A binder for this site on the conjugal transfer protein TraR from Cupriavidus faces a problem of charge. The surface mixes acidic loops with arginine-bearing helices and offers few large hydrophobic side chains. Covering a charged group strips away its water, a cost that well-placed partners have to repay.

Target sequence: MEGDMSHLNPEQLAALRGRLDARERELQPLYQQGRDRPSSNPAREPQDLVDTAEGVNEELDRAALQQHYRGELDDIAQARERMDAGEYGVCQDCEQEIPYERLLANPTATRCAPCQERRERTFAT

Starting antibody Fv: VH: QVQLVQSGAEVKKPGASVKVSCKASGYPITWRLINWVRQATGQGLEWMGWMNPDDGDTGYAQKFQGRVTMTRNTSISTAYMELSSLRSEDTAVYYCARYGVVTKTAGSGGFRVWGQGTTVTVSS VL: QSVLTQPPSVSAAPGQKVTISCSGSSSNIGSNDVYWYQQLPGTAPKLLIYSNSNRPNGIPDRFSGSKSGTSATLGITGLQTGDEADYYCGTRDDSFIGAEVFGGGTKLTVL

The prefixes H: and L: mark the antibody's heavy and light chains, and unprefixed residues belong to the target. Numbering is sequential along each chain. All structures and binding effects here are computed, and none is an experimental measurement.

## Candidate 1

What does H:A106I do by placing a branched hydrophobic side chain in CDR-H3?

It underperforms the starting design in silico, so the start remains the baseline. H:Ala106 only grazes Ser6 and Gly86, and with isoleucine the complex cannot be modelled reliably. Branching close to the backbone may be awkward here.

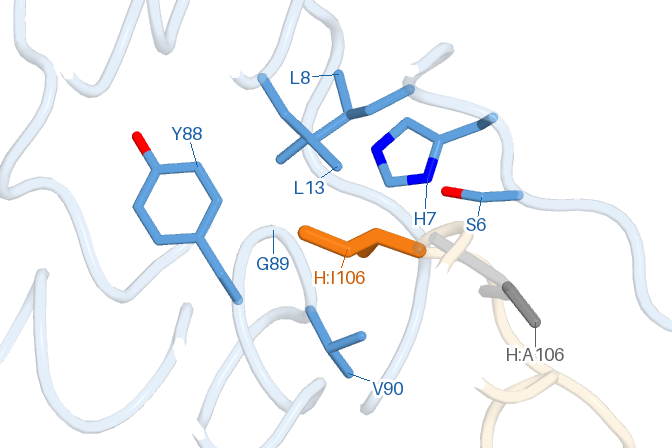
H:A106I laid onto the earlier pose, with the old side chain gray, the new one orange, and target residues including Ser6, Tyr88 and Val90 blue. The close-ups each come from a single predicted structure, whose polar contacts are dashed; the text counts only contacts that most of the models share.

## Candidate 2

How does L:I97F, an aromatic swap in CDR-L3, fare?

It is expected to enhance affinity and joins the baseline. L:Ile97 rests against Cys94, while phenylalanine keeps that contact and also reaches Asp93, Cys115 and Arg118. The broad ring probably covers this patch more fully, spanning loop and helix.

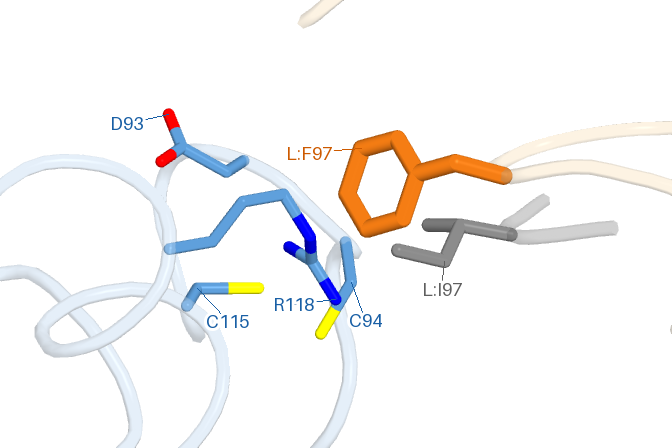
L:I97F beside Asp93, Cys94, Cys115 and Arg118.

## Candidate 3

What follows when H:R98Y trades a positive charge in CDR-H3 for a phenol?

The swap is predicted to be strongly deleterious and is dropped. H:Arg98 forms a salt bridge with Glu87, and the tyrosine variant yields no trustworthy binding geometry. A neutral side chain presumably leaves that carboxylate poorly compensated.

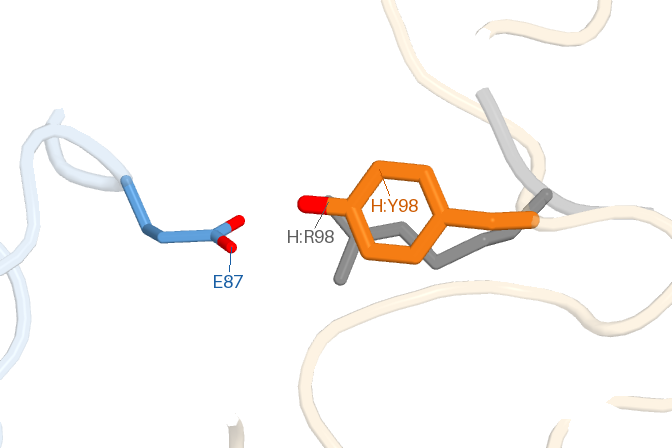
H:R98Y superimposed on the earlier pose, with Glu87.

## Candidate 4

What is the effect of two aliphatic swaps in CDR-H3, H:Y99L/H:V102I?

Together they are expected to reduce affinity, and neither is kept. Leucine lies against Glu95 as tyrosine does, while the faint contact at H:102 shifts from Ser6 and Gly86 to Met5. Elsewhere, H:Asp54 gains a salt bridge with Arg111 and H:Lys104 a backbone hydrogen bond to Glu97. Losing the ring may outweigh these gains, but the pair does not show which swap is responsible.

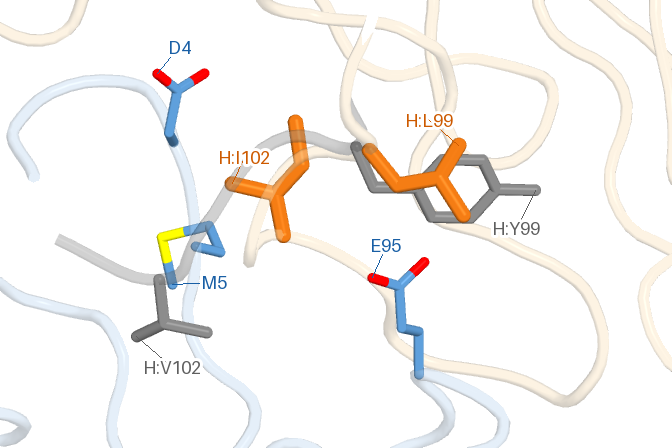
H:Y99L/H:V102I with Asp4, Met5 and Glu95, the old binder laid onto the new pose.

## Candidate 5

What happens when H:R98G removes the side chain altogether?

This candidate underperforms badly in silico, so arginine stays. Glycine cannot make the salt bridge to Glu87, and no dependable pose emerges. Since a large ring and no side chain fare alike, the missing charge is a likelier cause than crowding.

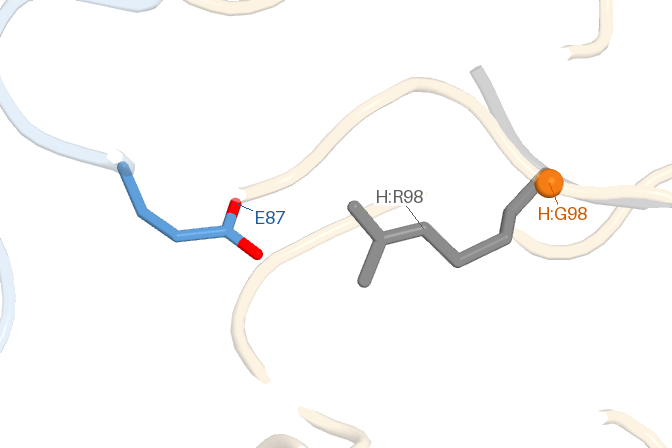
H:R98G placed on the earlier pose, with Glu87.

## Candidate 6

How does H:W31S/H:S108G, which shrinks a residue in each of two loops, compare?

A large reduction in affinity is expected, and the baseline stands. H:Trp31 in CDR-H1 lies across Glu81, Arg82, Ala85 and Glu87, whereas H:Ser108 in CDR-H3 has no lasting target contact. The variant cannot be placed with confidence. Loss of the wide indole surface is the likelier explanation, although glycine could also loosen CDR-H3.

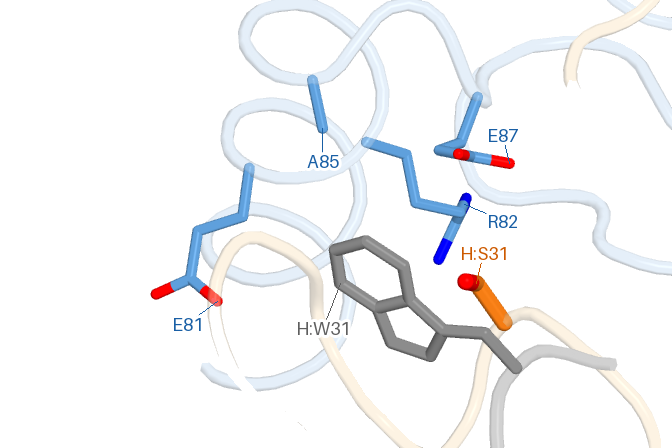
H:W31S with Glu81, Arg82, Ala85 and Glu87.

## Candidate 7

What comes of moving a positive charge one step along CDR-H1 with H:R32N/H:L33K?

The pair outperforms the baseline in silico, and both swaps carry forward. H:Arg32 pairs with Glu87 and leans on Val90, while asparagine merely brushes Glu87. H:Leu33 meets Glu95 through packing and a backbone hydrogen bond, while lysine forms a salt bridge with it and hydrogen-bonds to the Asp93 backbone.

Farther away, H:Trp31 gains a hydrogen bond to Gln78, and new salt bridges join H:Asp54 to Arg111 and H:Asp57 to Arg118. Lysine plausibly suits the acidic loop, though this candidate alone cannot apportion credit.

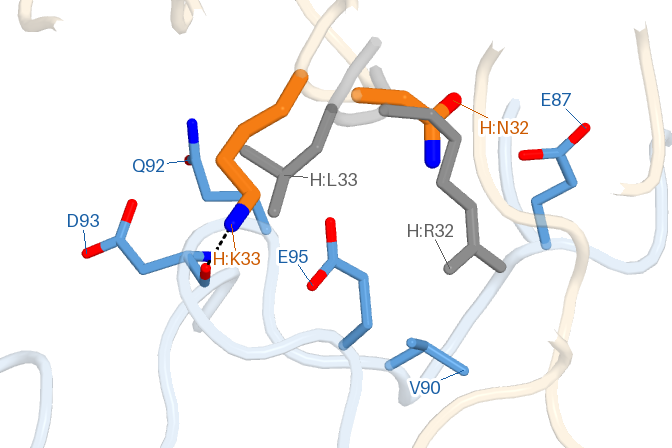
H:R32N/H:L33K among Glu87, Val90, Gln92, Asp93 and Glu95.

## Candidate 8

With H:Asn32 in place, what does the reversal H:K33L do?

It is predicted to be severely deleterious, so lysine is retained. Leucine cannot reproduce the amine's bonds to Glu95 and the Asp93 backbone, and the modelled complex becomes unreliable. This single swap points to H:Lys33 as the source of the preceding gain.

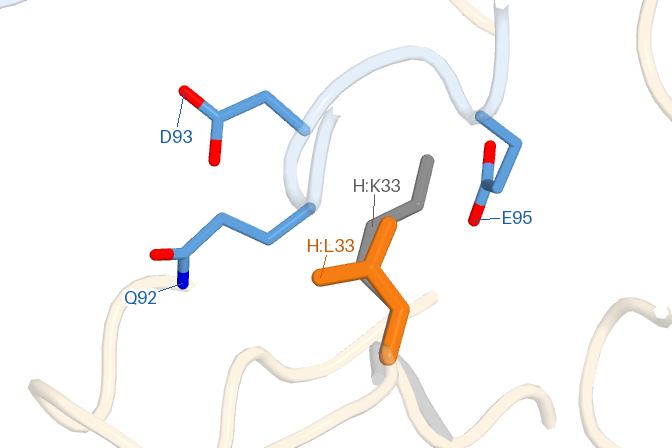
H:K33L overlaid on the earlier pose, with Gln92, Asp93 and Glu95.

## Candidate 9

How does H:R98Y fare now that CDR-H1 has changed?

Again it underperforms by a wide margin in silico and is set aside. The Glu87 salt bridge is forfeited, and no convincing pose is found. H:Lys33, which engages a different glutamate, apparently cannot cover for H:Arg98.

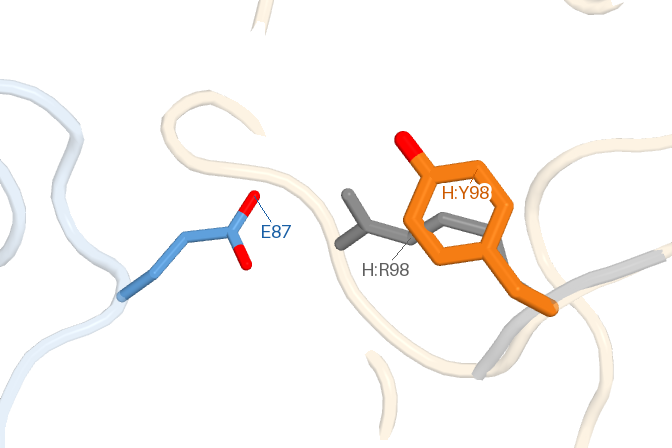
H:R98Y and Glu87, with the variant laid onto the earlier pose.

## Candidate 10

What does removing a methyl group through H:A106G change?

The swap is predicted to be neutral, and alanine stays. In this baseline H:Ala106 just skims Glu97, while glycine makes glancing contact with Met5, Ser6, His7, Tyr88 and Glu97. Such light touches seem to contribute little.

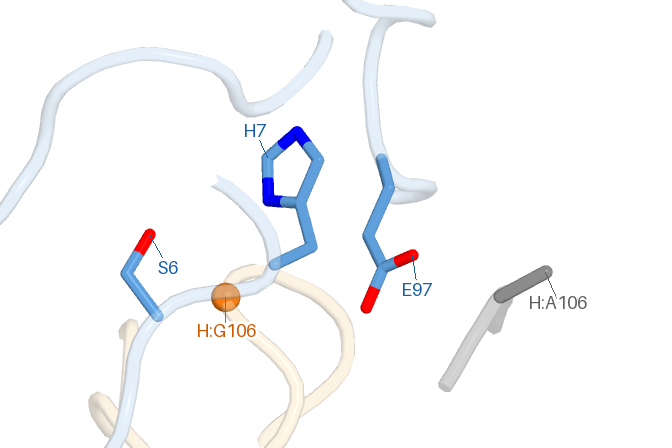
H:A106G near Ser6, His7 and Glu97, the old binder laid onto the new pose.

## Candidate 11

What results from adding a positive charge to CDR-L2 with L:P56K?

Affinity is expected to fall, so proline remains. L:Pro56 sits at the edge of contact with Asp4, and lysine finds no steady partner there or elsewhere on the target. The contacts do not explain the loss well, although proline's rigidity may help shape the loop.

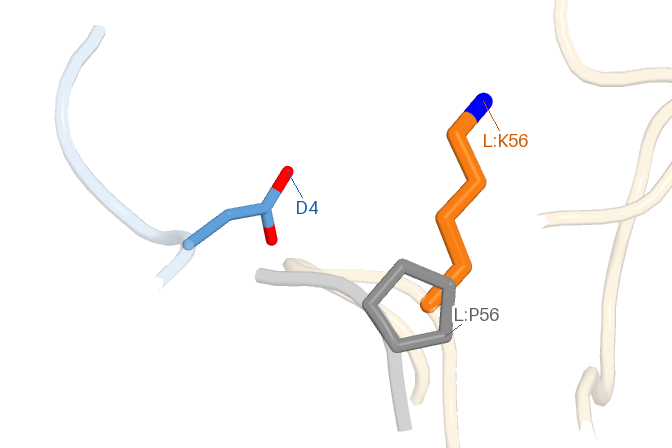
L:P56K shown with Asp4.

## Candidate 12

How does H:N32R behave next to H:Lys33?

It is predicted to be beneficial and enters the baseline. Where asparagine hardly reaches Glu87, arginine restores the salt bridge and the packing against Val90. In exchange, H:Lys33 goes from bridging Glu95 to resting against it, and H:Asp57 loses its bridge to Arg118. The firmer hold around Glu87 appears to be worth more.

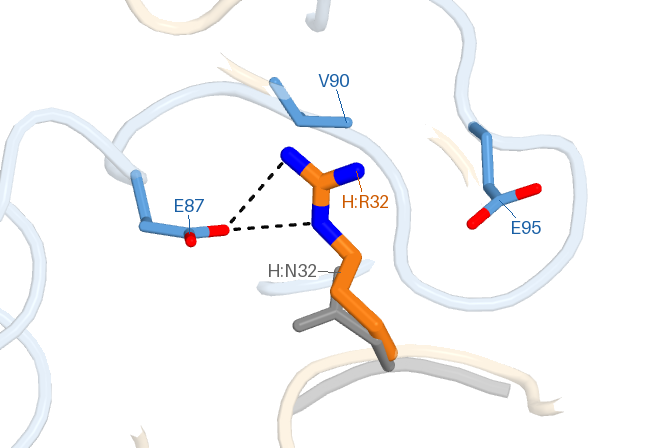
H:N32R with Glu87, Val90 and Glu95.

## Candidate 13

What does a long, flexible side chain do in H:A106M?

Expected affinity is about unchanged, and the swap is not adopted. Alanine lightly touches Ser6, Tyr88 and Val90, whereas methionine settles against Tyr88. With both glycine and methionine tolerated, the isoleucine result may reflect branching more than size, though it comes from a different baseline.

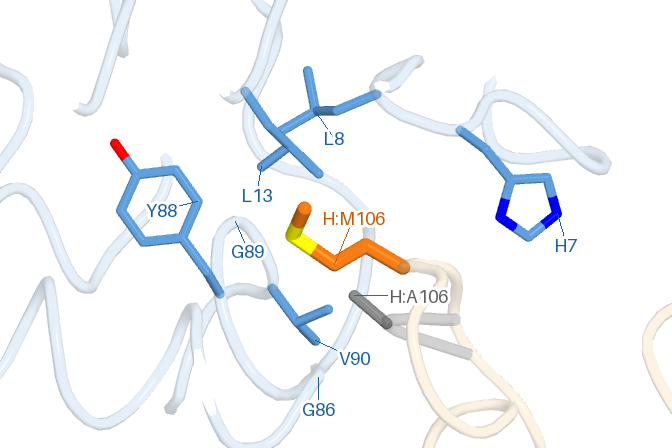
H:A106M amid target residues including Leu13, Tyr88 and Val90.

## Candidate 14

Where does H:R32W/H:N52S stand against the baseline?

It performs about equally in silico, and the baseline is kept. Tryptophan replaces the Glu87 salt bridge with a hydrogen bond and lies against Glu87 and Val90. In CDR-H2, serine gives up the hydrogen bond from H:Asn52 to Asp93. Meanwhile H:Lys33 regains its bridge to Glu95, but the like-charged L:Glu100 comes close to that glutamate. Reach and hydrogen bonding may substitute for charge at H:32, although the two swaps could be offsetting each other.

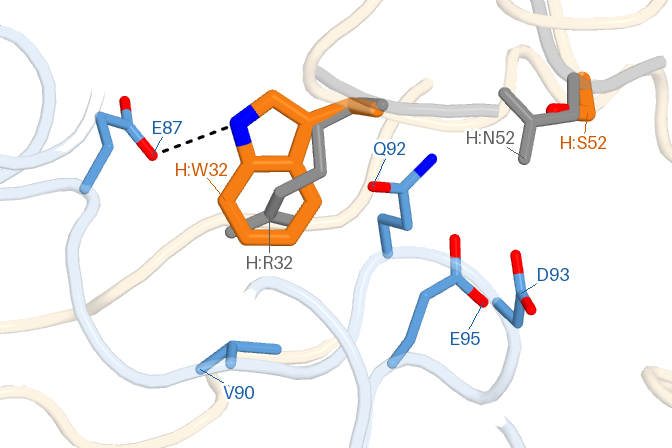
H:R32W/H:N52S with Glu87, Val90, Gln92, Asp93 and Glu95.

## Candidate 15

What happens when H:D55W/H:V102N makes one position aromatic and another polar?

The predicted effect is neutral, so neither swap carries forward. H:Asp55 in CDR-H2 forms salt bridges with Arg111 and Arg119, while tryptophan rests on Arg119 and Phe123. At H:102, packing against Asp4 becomes a hydrogen bond. Backbone-mediated hydrogen bonds also appear from H:Thr30 to Gln92 and from H:Arg32 to Glu87, and H:Asp57 pairs with Arg119. These gains may roughly repay the lost bridges.

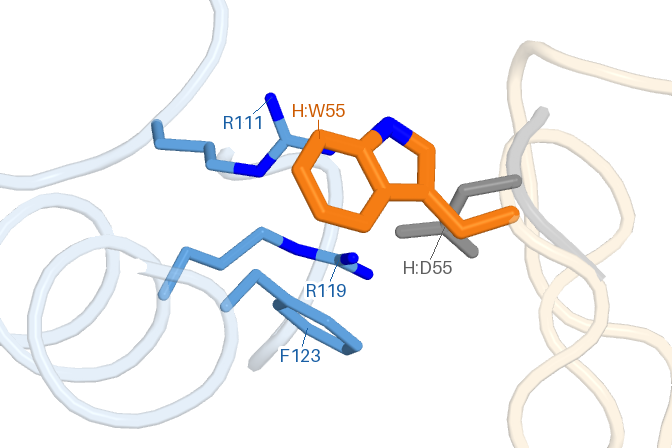
H:D55W beside Arg111, Arg119 and Phe123.

## Candidate 16

How does the CDR-H3 combination H:R98Y/H:S108D perform?

It is expected to reduce affinity sharply and is discarded. Tyrosine offers Glu87 a hydrogen bond in place of a salt bridge. H:Ser108 grazes Glu95 and Glu97, while aspartate holds no stable contact, perhaps because those acids repel it. H:Val101 gains packing against Val90, and H:Lys33 loses its packing against Glu95. H:R98Y alone is costly in earlier baselines, so it could account for the result, leaving the aspartate's share unknown.

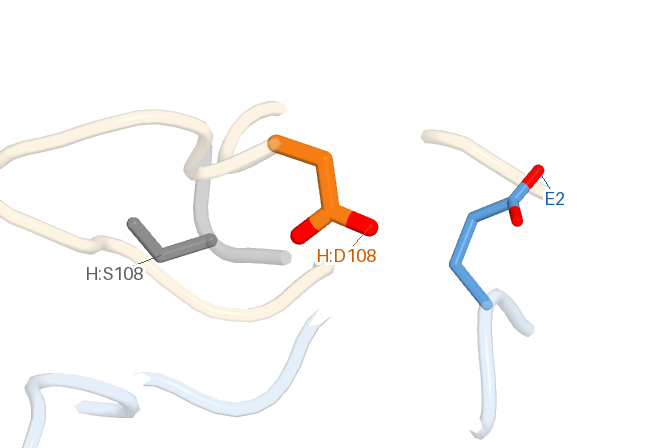
H:S108D with Glu2, the old binder laid onto the new pose.

## Candidate 17

What does H:Y99T do by keeping a hydroxyl on a smaller side chain?

It underperforms in silico, and tyrosine stays. Threonine still lies against Glu95 and adds a hydrogen bond to it, while H:Lys33 gains a backbone hydrogen bond to Glu95 but stops packing against Asp93. Taken with the leucine-containing candidate, this suggests that the ring supplies bulk or loop support that extra hydrogen bonds do not replace.

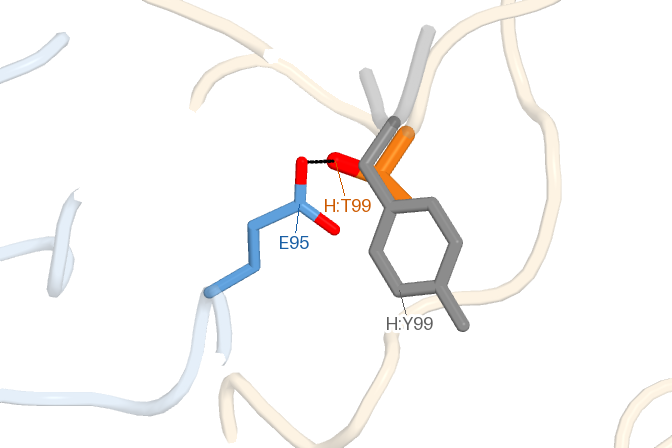
H:Y99T next to Glu95.

## The resulting design

Candidate 12 is the best overall. It differs from the start by H:L33K/L:I97F and far outperforms it in silico, with an interface modelled at moderate confidence.

Its sequence: VH: QVQLVQSGAEVKKPGASVKVSCKASGYPITWRKINWVRQATGQGLEWMGWMNPDDGDTGYAQKFQGRVTMTRNTSISTAYMELSSLRSEDTAVYYCARYGVVTKTAGSGGFRVWGQGTTVTVSS VL: QSVLTQPPSVSAAPGQKVTISCSGSSSNIGSNDVYWYQQLPGTAPKLLIYSNSNRPNGIPDRFSGSKSGTSATLGITGLQTGDEADYYCGTRDDSFFGAEVFGGGTKLTVL

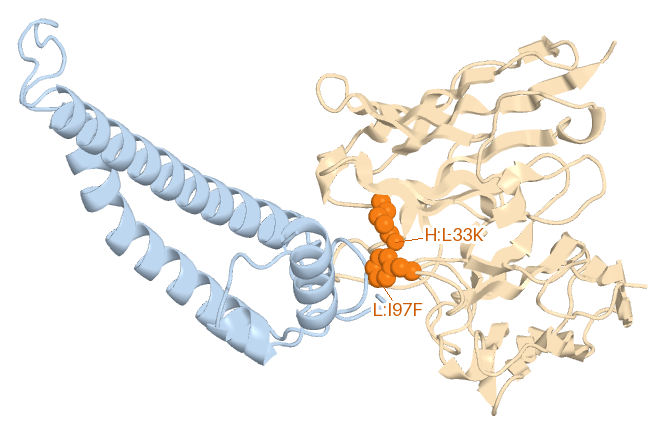
The whole final complex, with the target pale blue, the binder pale orange, and the side chains that differ from the start as orange spheres.

The predictions favor positive side chains placed directly against the target's acidic loop. H:98 needs arginine to pair with Glu87, and H:33 does best with lysine at Asp93 and Glu95. H:32 favors a long hydrogen-bond donor that reaches both Glu87 and Val90, meaning arginine or possibly tryptophan.

Around these charges, the predictions favor aromatic rings: L:Phe97 over Cys94 and Cys115, H:Tyr99 against Glu95, and probably H:Trp31 on the helix bearing Glu81, Arg82 and Ala85. There is more freedom at H:106, and apparently at H:52, H:55 and H:102, although those three vary only in paired swaps.

The changes to avoid are removing the charge at H:98 or H:33, shrinking the interface aromatics, putting isoleucine at H:106, and replacing L:Pro56 with lysine. In these models, an added positive charge helps where it meets a partner, and an added contact does not by itself make a better design.